Side-chain swaps in a minibinder against an actinomycete potassium channel

Target, a voltage-gated potassium channel from Actinomycetes (possibly a single domain of it): MTDHILVIGYGDTGRSAVNSVLASQSDARLTVLDIDFLAAVEATANGVAAVVGDGRDRCALDEAAADIADRVIVAVPDDLNAFLITRAVRPLNPDTLIVVVIREPVNHAIFTSDGIVTVHKQQPPDDRQT

Starting minibinder, 92 residues: QKKDKKLTKEQWEGFKEFREEMIEEFQEKFGDKEFDFDFNEDDFEGMTEEDLKEEMESVWKKYKKNGKSPKERRLLRLFLKYAADLIRAMRQ

The site on the target was mostly helical. It combined a nonpolar patch of F37, L38, A40 and V41 with the small residues T44 and A45, the neighboring N46, and V52 from a strand. Acidic side chains came from E42, E63 and the loop residue D36.

The starting binder met this surface with its third and fourth helices. From helix 3, K53 lay against target L38, while M56, E57 and W60 gathered around target F37. From helix 4, F79 and L80 also touched F37, A84 and R88 met target T44 and A45, and R77 and R91 formed salt bridges with target E63 and E42, respectively.

All structures and binding outcomes described here were computed, not measured. Each mutant carried one or two swaps in the binder and was compared with the working design, meaning the best sequence found up to that point.

1. The swap A84Y, in helix 4, came out far behind in the prediction. The alanine had rested against target T44 and A45, and with tyrosine in its place the complex could no longer be modelled reliably. A methyl group lets two helices approach closely, so the likeliest reading is that the aromatic ring had no room.

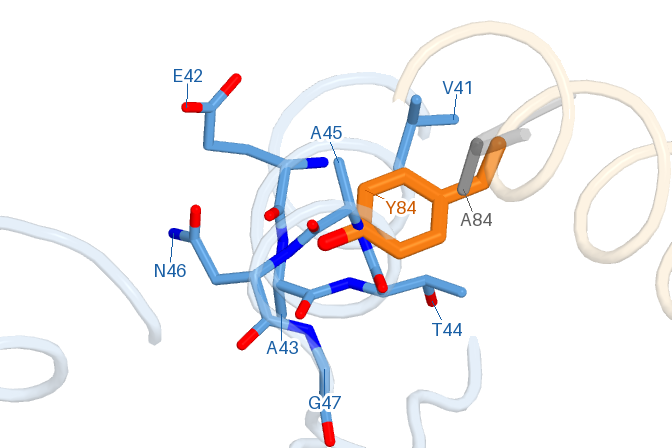
A84Y laid onto the earlier design's pose near target V41, T44 and A45, with the old side chain in gray, the new one in orange and target residues in blue. In every panel, a dashed line is a polar contact in that particular model; only those that persist from model to model count as bonds in the text.

2. R77M, also in helix 4, was computed to be strongly unfavorable. The arginine had both lain against target E63 and formed a salt bridge with it, whereas the mutant yielded no trustworthy binding arrangement. Methionine keeps a long, flexible chain but has no charge, which suggests that the pairing with the glutamate mattered.

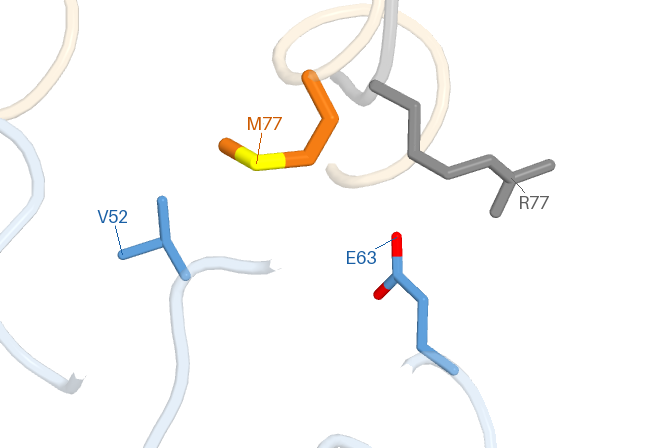
R77M superimposed on the earlier design's pose, with target V52 and E63.

3. With R73Y, one helical turn earlier, computed binding went down sharply. R73 had only grazed target E63, yet the tyrosine mutant could not be placed on the target with confidence. So faint a contact does not explain the loss, although a positive charge may have been useful near this acidic part of the target.

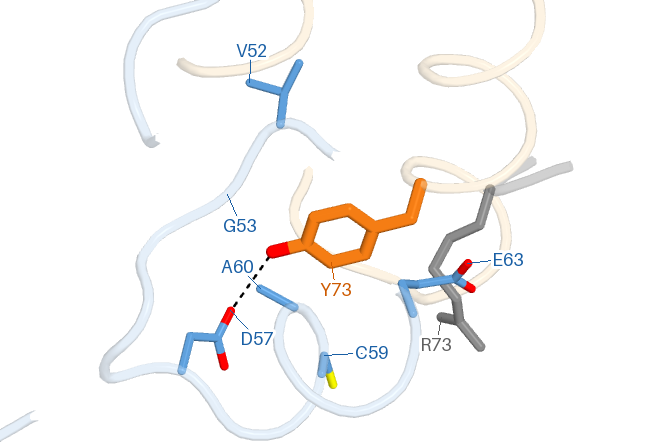
R73Y and the surrounding target residues, including D57, A60 and E63.

4. The helix 4 pair R77I and L80F was predicted to be very damaging. R77 had supplied the salt bridge to target E63, and L80 had nestled among target F37, A40, V41 and A50. The mutant's position on the target was uncertain. Removing the charge at 77 had already been costly in mutant 2, so this result said little about whether phenylalanine could fit at 80.

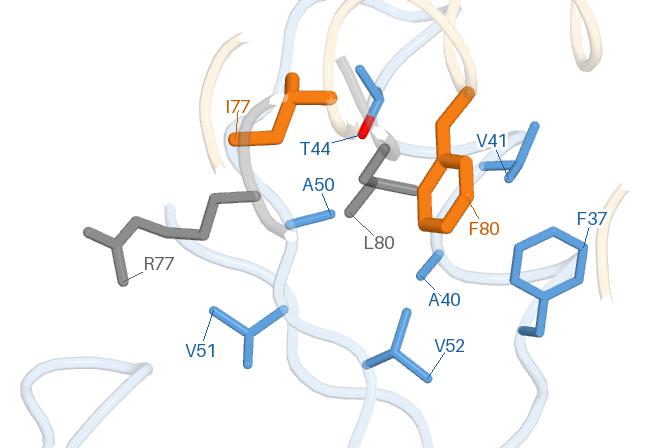
L80F and R77I, shown with target F37, A40, V41, A50 and V52.

5. R88Y and R91K, toward the end of helix 4, together fell far behind in the prediction. R88 had hydrogen-bonded to the backbone of target T44 and A45, and R91 had paired with target E42. No dependable model of the new complex emerged. Tyrosine cannot reproduce arginine's array of hydrogen-bond donors, and lysine keeps the charge with a shorter reach, but their effects could not be separated.

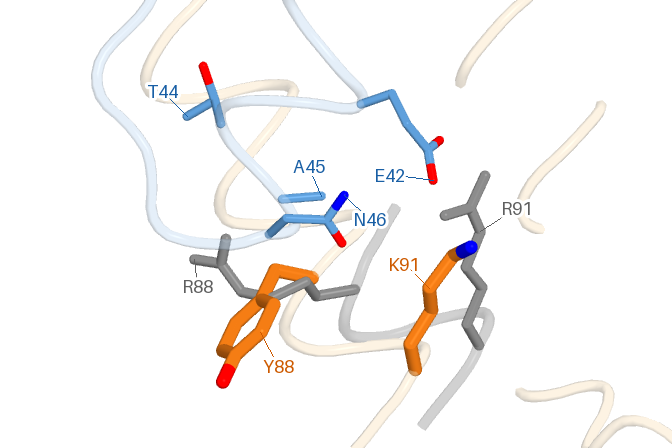
R88Y and R91K laid onto the earlier design's pose beside target E42, T44, A45 and N46.

6. L80V, in helix 4, was computed to be favorable, and the mutant became the working design. Valine kept the leucine's contacts with target F37, A40 and V41 but no longer reached A50, while binder A83 newly settled against target V41. The compact, beta-branched side chain may have let the helix sit more snugly on the nonpolar patch.

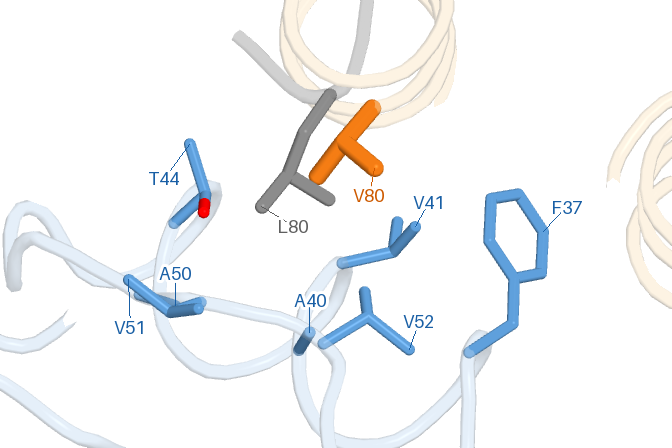
L80V among target F37, A40, V41, T44 and A50.

7. Combining E57K in helix 3 with I87M in helix 4 lowered computed binding, and neither swap was kept. In the working design, E57 touched target F37 and L38 and sat close to the like charge of target D36. Lysine removed that repulsion, but it made no salt bridge and lost the F37 contact. At 87, a marginal brush with target V41 and A45 became a firmer contact with V41, and binder L76 also reached F37. Evidently neither the added packing nor the charge reversal ensured a better prediction.

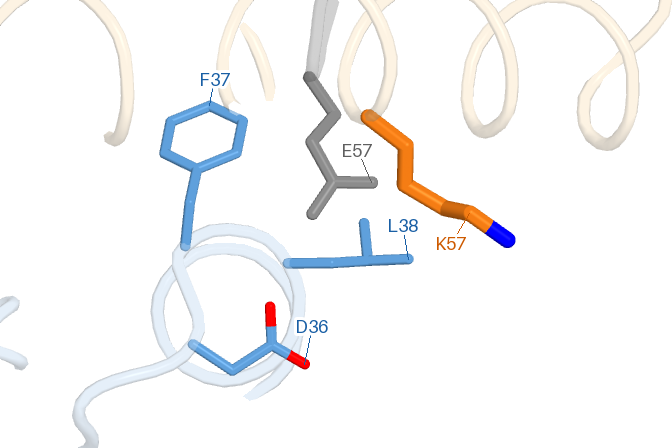
E57K beside target D36, F37 and L38.

8. K53E in helix 3 and F79Y in helix 4 were jointly predicted to be highly damaging. K53 had leaned on target L38 and F79 on target F37, but the mutant had no well-defined place on the target. One swap brought negative charge toward an already acidic surface and the other added a hydroxyl group at a nonpolar contact. Either could have been responsible.

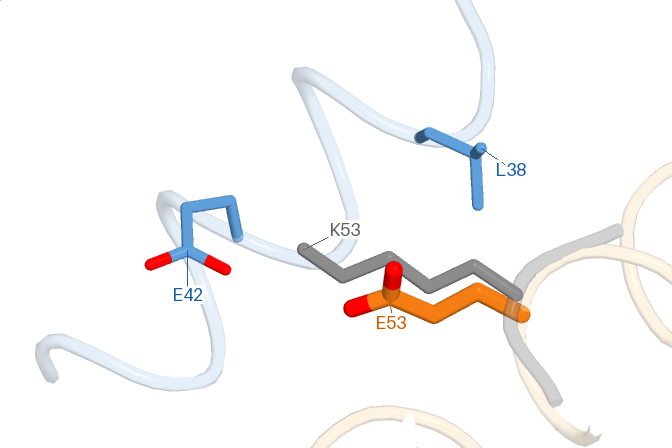
K53E with target L38 and E42.

9. V80I was predicted to be tolerated, with essentially no change, and valine stayed in the working design. Isoleucine retained target F37 and V41 as partners and exchanged A40 for V52. Because isoleucine is as large as the original leucine yet matched valine, branching near the backbone may have counted for more at this position than size alone.

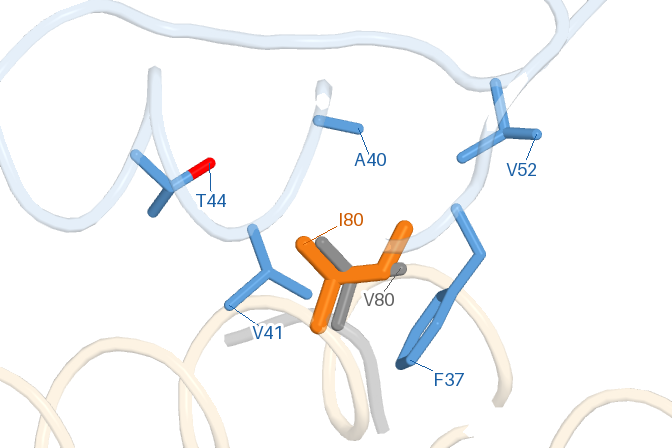
V80I shown against target F37, A40, V41 and V52.

10. G67A, in the loop leading to helix 4, came out ahead in the prediction and was carried forward alongside L80V. Neither glycine nor alanine made a lasting contact with the target, and binder R88 lost its hydrogen bond to the backbone of target T44. The contacts therefore did not account for the gain. Alanine restricts the backbone more than glycine does and may have steadied the loop.

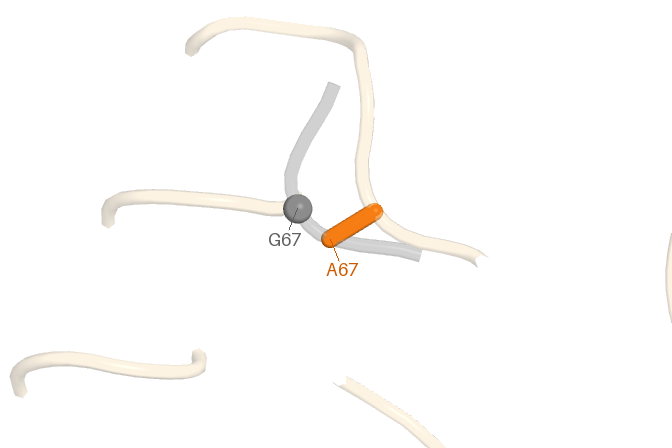
G67A, with no target residue close enough to be drawn.

11. Computed binding dropped steeply with W60Y, in helix 3. Tyrosine touched target F37 and V52 just as tryptophan had, and new contacts appeared between binder R73 and target E63 and between binder A84 and target V41. Nothing in these contacts explained the drop. The smaller ring may have covered its partners less well in this particular sequence.

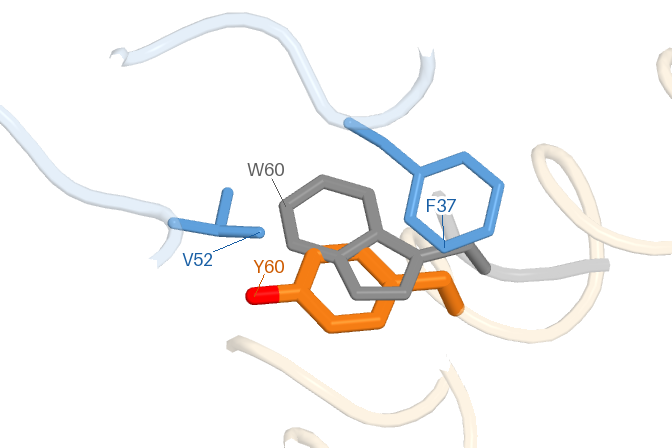
W60Y next to target F37 and V52.

12. E20D, in helix 1, together with W60Y was computed to be very unfavorable. Position 20 stayed clear of the target with either acid, and Y60 again took over the tryptophan's contacts with target F37 and V52. The outcome resembled that of W60Y alone, so shortening the side chain at 20 offered no evident compensation.

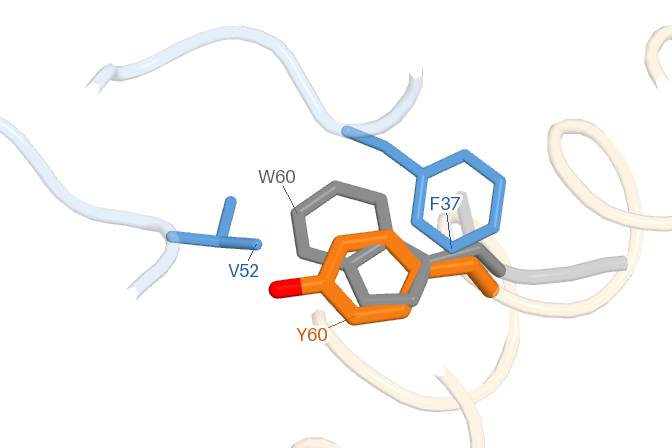
The W60Y swap of mutant 12, with target F37 and V52.

13. F79I, in helix 4, came out behind in the prediction. Isoleucine still touched target F37, and binder R88 recovered its hydrogen bond to the backbone of target T44. A flat aromatic ring probably made a better partner for F37 than a smaller, branched chain, and the restored bond was not enough to make up the difference.

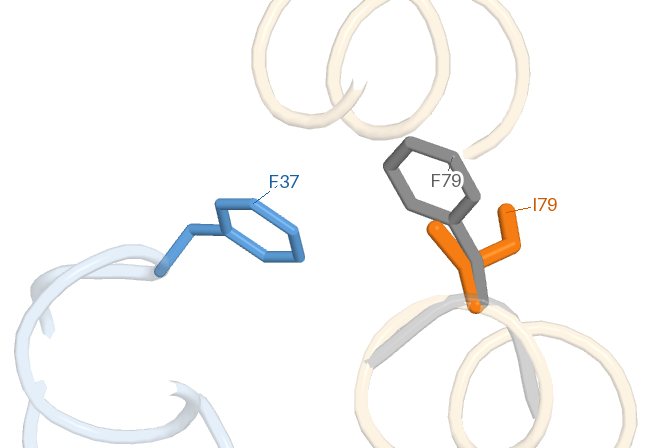
F79I beside target F37.

14. W60Y paired with I87L in helix 4 was predicted to be damaging. Y60 remained on target F37 and V52, while leucine pressed against target V41, which the isoleucine had only skimmed along with A45. The setback was milder than with W60Y alone, so the added packing may have helped in the presence of Y60. The mutant nevertheless did not replace the working design.

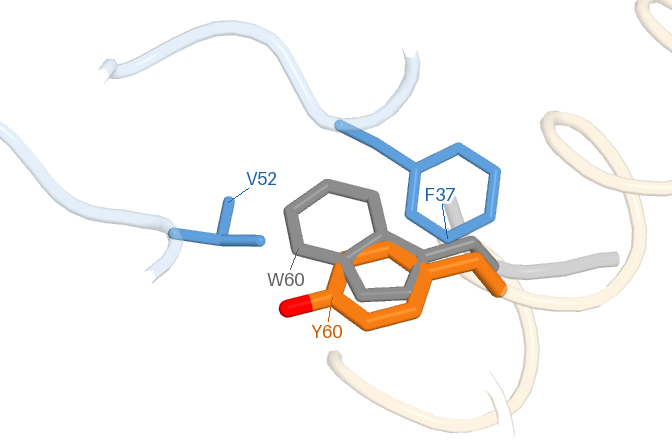
The W60Y swap of mutant 14, near target F37 and V52.

15. When E57Q in helix 3 was combined with Y82L in helix 4, computed binding went down. Glutamine preserved the contacts with target F37 and L38 and removed the like charge beside target D36, though it formed no hydrogen bond there. Binder R88 again reached the backbone of target T44. These changes looked benign, and position 82 had no persistent target contact with either residue. Losing the tyrosine might have disturbed the binder's own packing, but that swap was never examined alone.

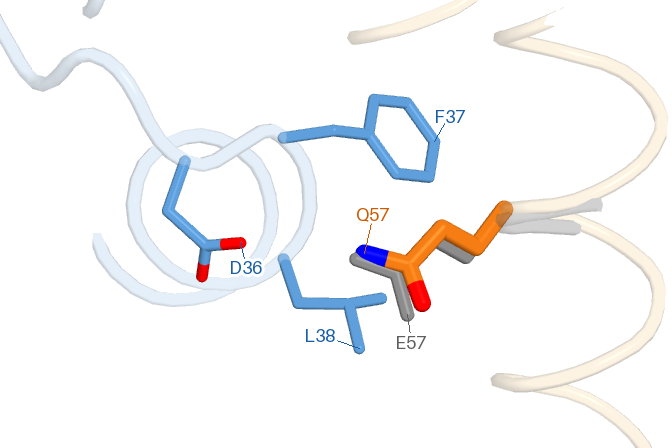
E57Q with target D36, F37 and L38.

16. W60Y with V80A finished far behind in the prediction. Y60 kept the usual partners, target F37 and V52, but alanine at 80 touched only F37, giving up target A40 and V41. Binder A83 also left V41, although binder A84 moved onto it and binder K53 formed a salt bridge with target E42. Alanine appeared too small to fill the valine's place, but W60Y alone had been similarly costly, so the loss could not be assigned to V80A.

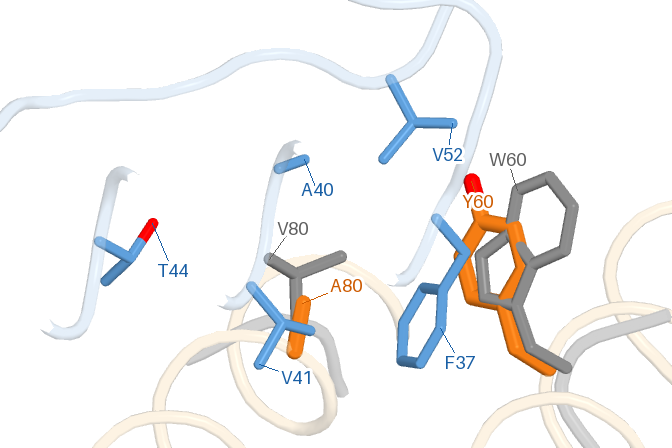
V80A and W60Y among target F37, A40, V41 and V52.

17. E57Q and W60Y, about a turn apart in helix 3, were together predicted to be advantageous, and both entered the working design. Glutamine still lay against target F37 and L38, and it now hydrogen-bonded to target D36, where glutamate had presented a like charge. Y60 stayed on target F37 and V52, and binder R88 regained its bond to the backbone of target T44. Comparison with mutant 11 showed that E57Q turned a large predicted loss into a gain when Y60 was present. Since the D36 bond had not formed in mutant 15, which retained W60, the smaller ring may have helped the glutamine reach its partner. E57Q was never tried by itself, however, so the need for tyrosine remained unproven.

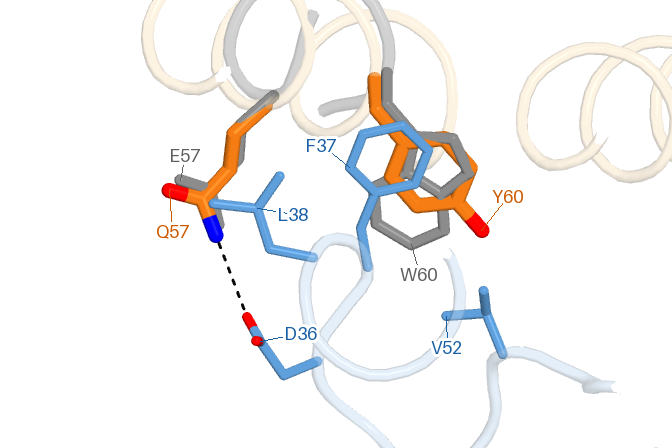
E57Q and W60Y facing target D36, F37, L38 and V52.

18. M47L, in a loop, and R88V, in helix 4, were computed to be strongly unfavorable as a pair. Position 47 did not engage the target before or after the swap. Valine at 88 still touched target A45, but its side chain could not make the arginine's hydrogen bonds to the backbone of T44 and A45. Their loss was the more plausible cause, consistent with mutant 5, although an effect of M47L on the fold could not be excluded.

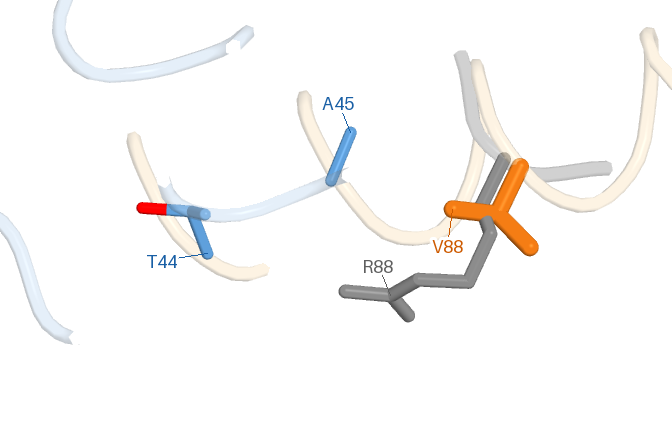
R88V beside target T44 and A45.

The best design overall was mutant 17, which carried E57Q, W60Y, G67A and L80V. It came out far ahead of the starting binder in the prediction, and its interface was modelled with confidence.

Final sequence: QKKDKKLTKEQWEGFKEFREEMIEEFQEKFGDKEFDFDFNEDDFEGMTEEDLKEEMQSVYKKYKKNAKSPKERRLLRLFVKYAADLIRAMRQ

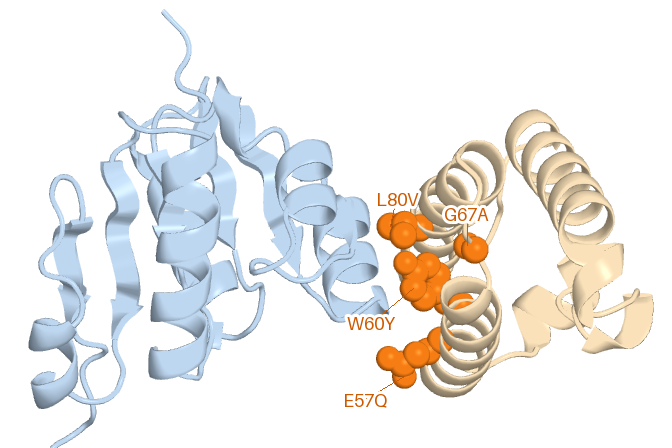
The whole final complex, with the target in pale blue, the binder in pale orange and the side chains that differ from the start as orange spheres.

Taken together, the predictions favored a close-fitting nonpolar center around target F37 and V41. Binder M56, Y60, F79 and V80 surrounded F37, with phenylalanine preferred to isoleucine at 79 and a beta-branched residue, valine or isoleucine, preferred at 80. Alanines at 83 and 84 lay against target V41 and the T44–A45 surface, and K53 covered target L38. Away from the interface, alanine was favored over glycine at 67.

Around that center, the predictions favored polar groups matched to the target: arginine at 77 for E63 and, on the evidence of paired swaps, glutamine at 57 for D36 and arginine at 88 for the backbone of T44 and A45. R91 paired with target E42, though it was never tested separately. The changes to avoid, by the same predictions, were a bulky ring at 84, the uncharged replacements tried for the arginines at 73, 77 and 88, and tyrosine at 60 without glutamine at 57.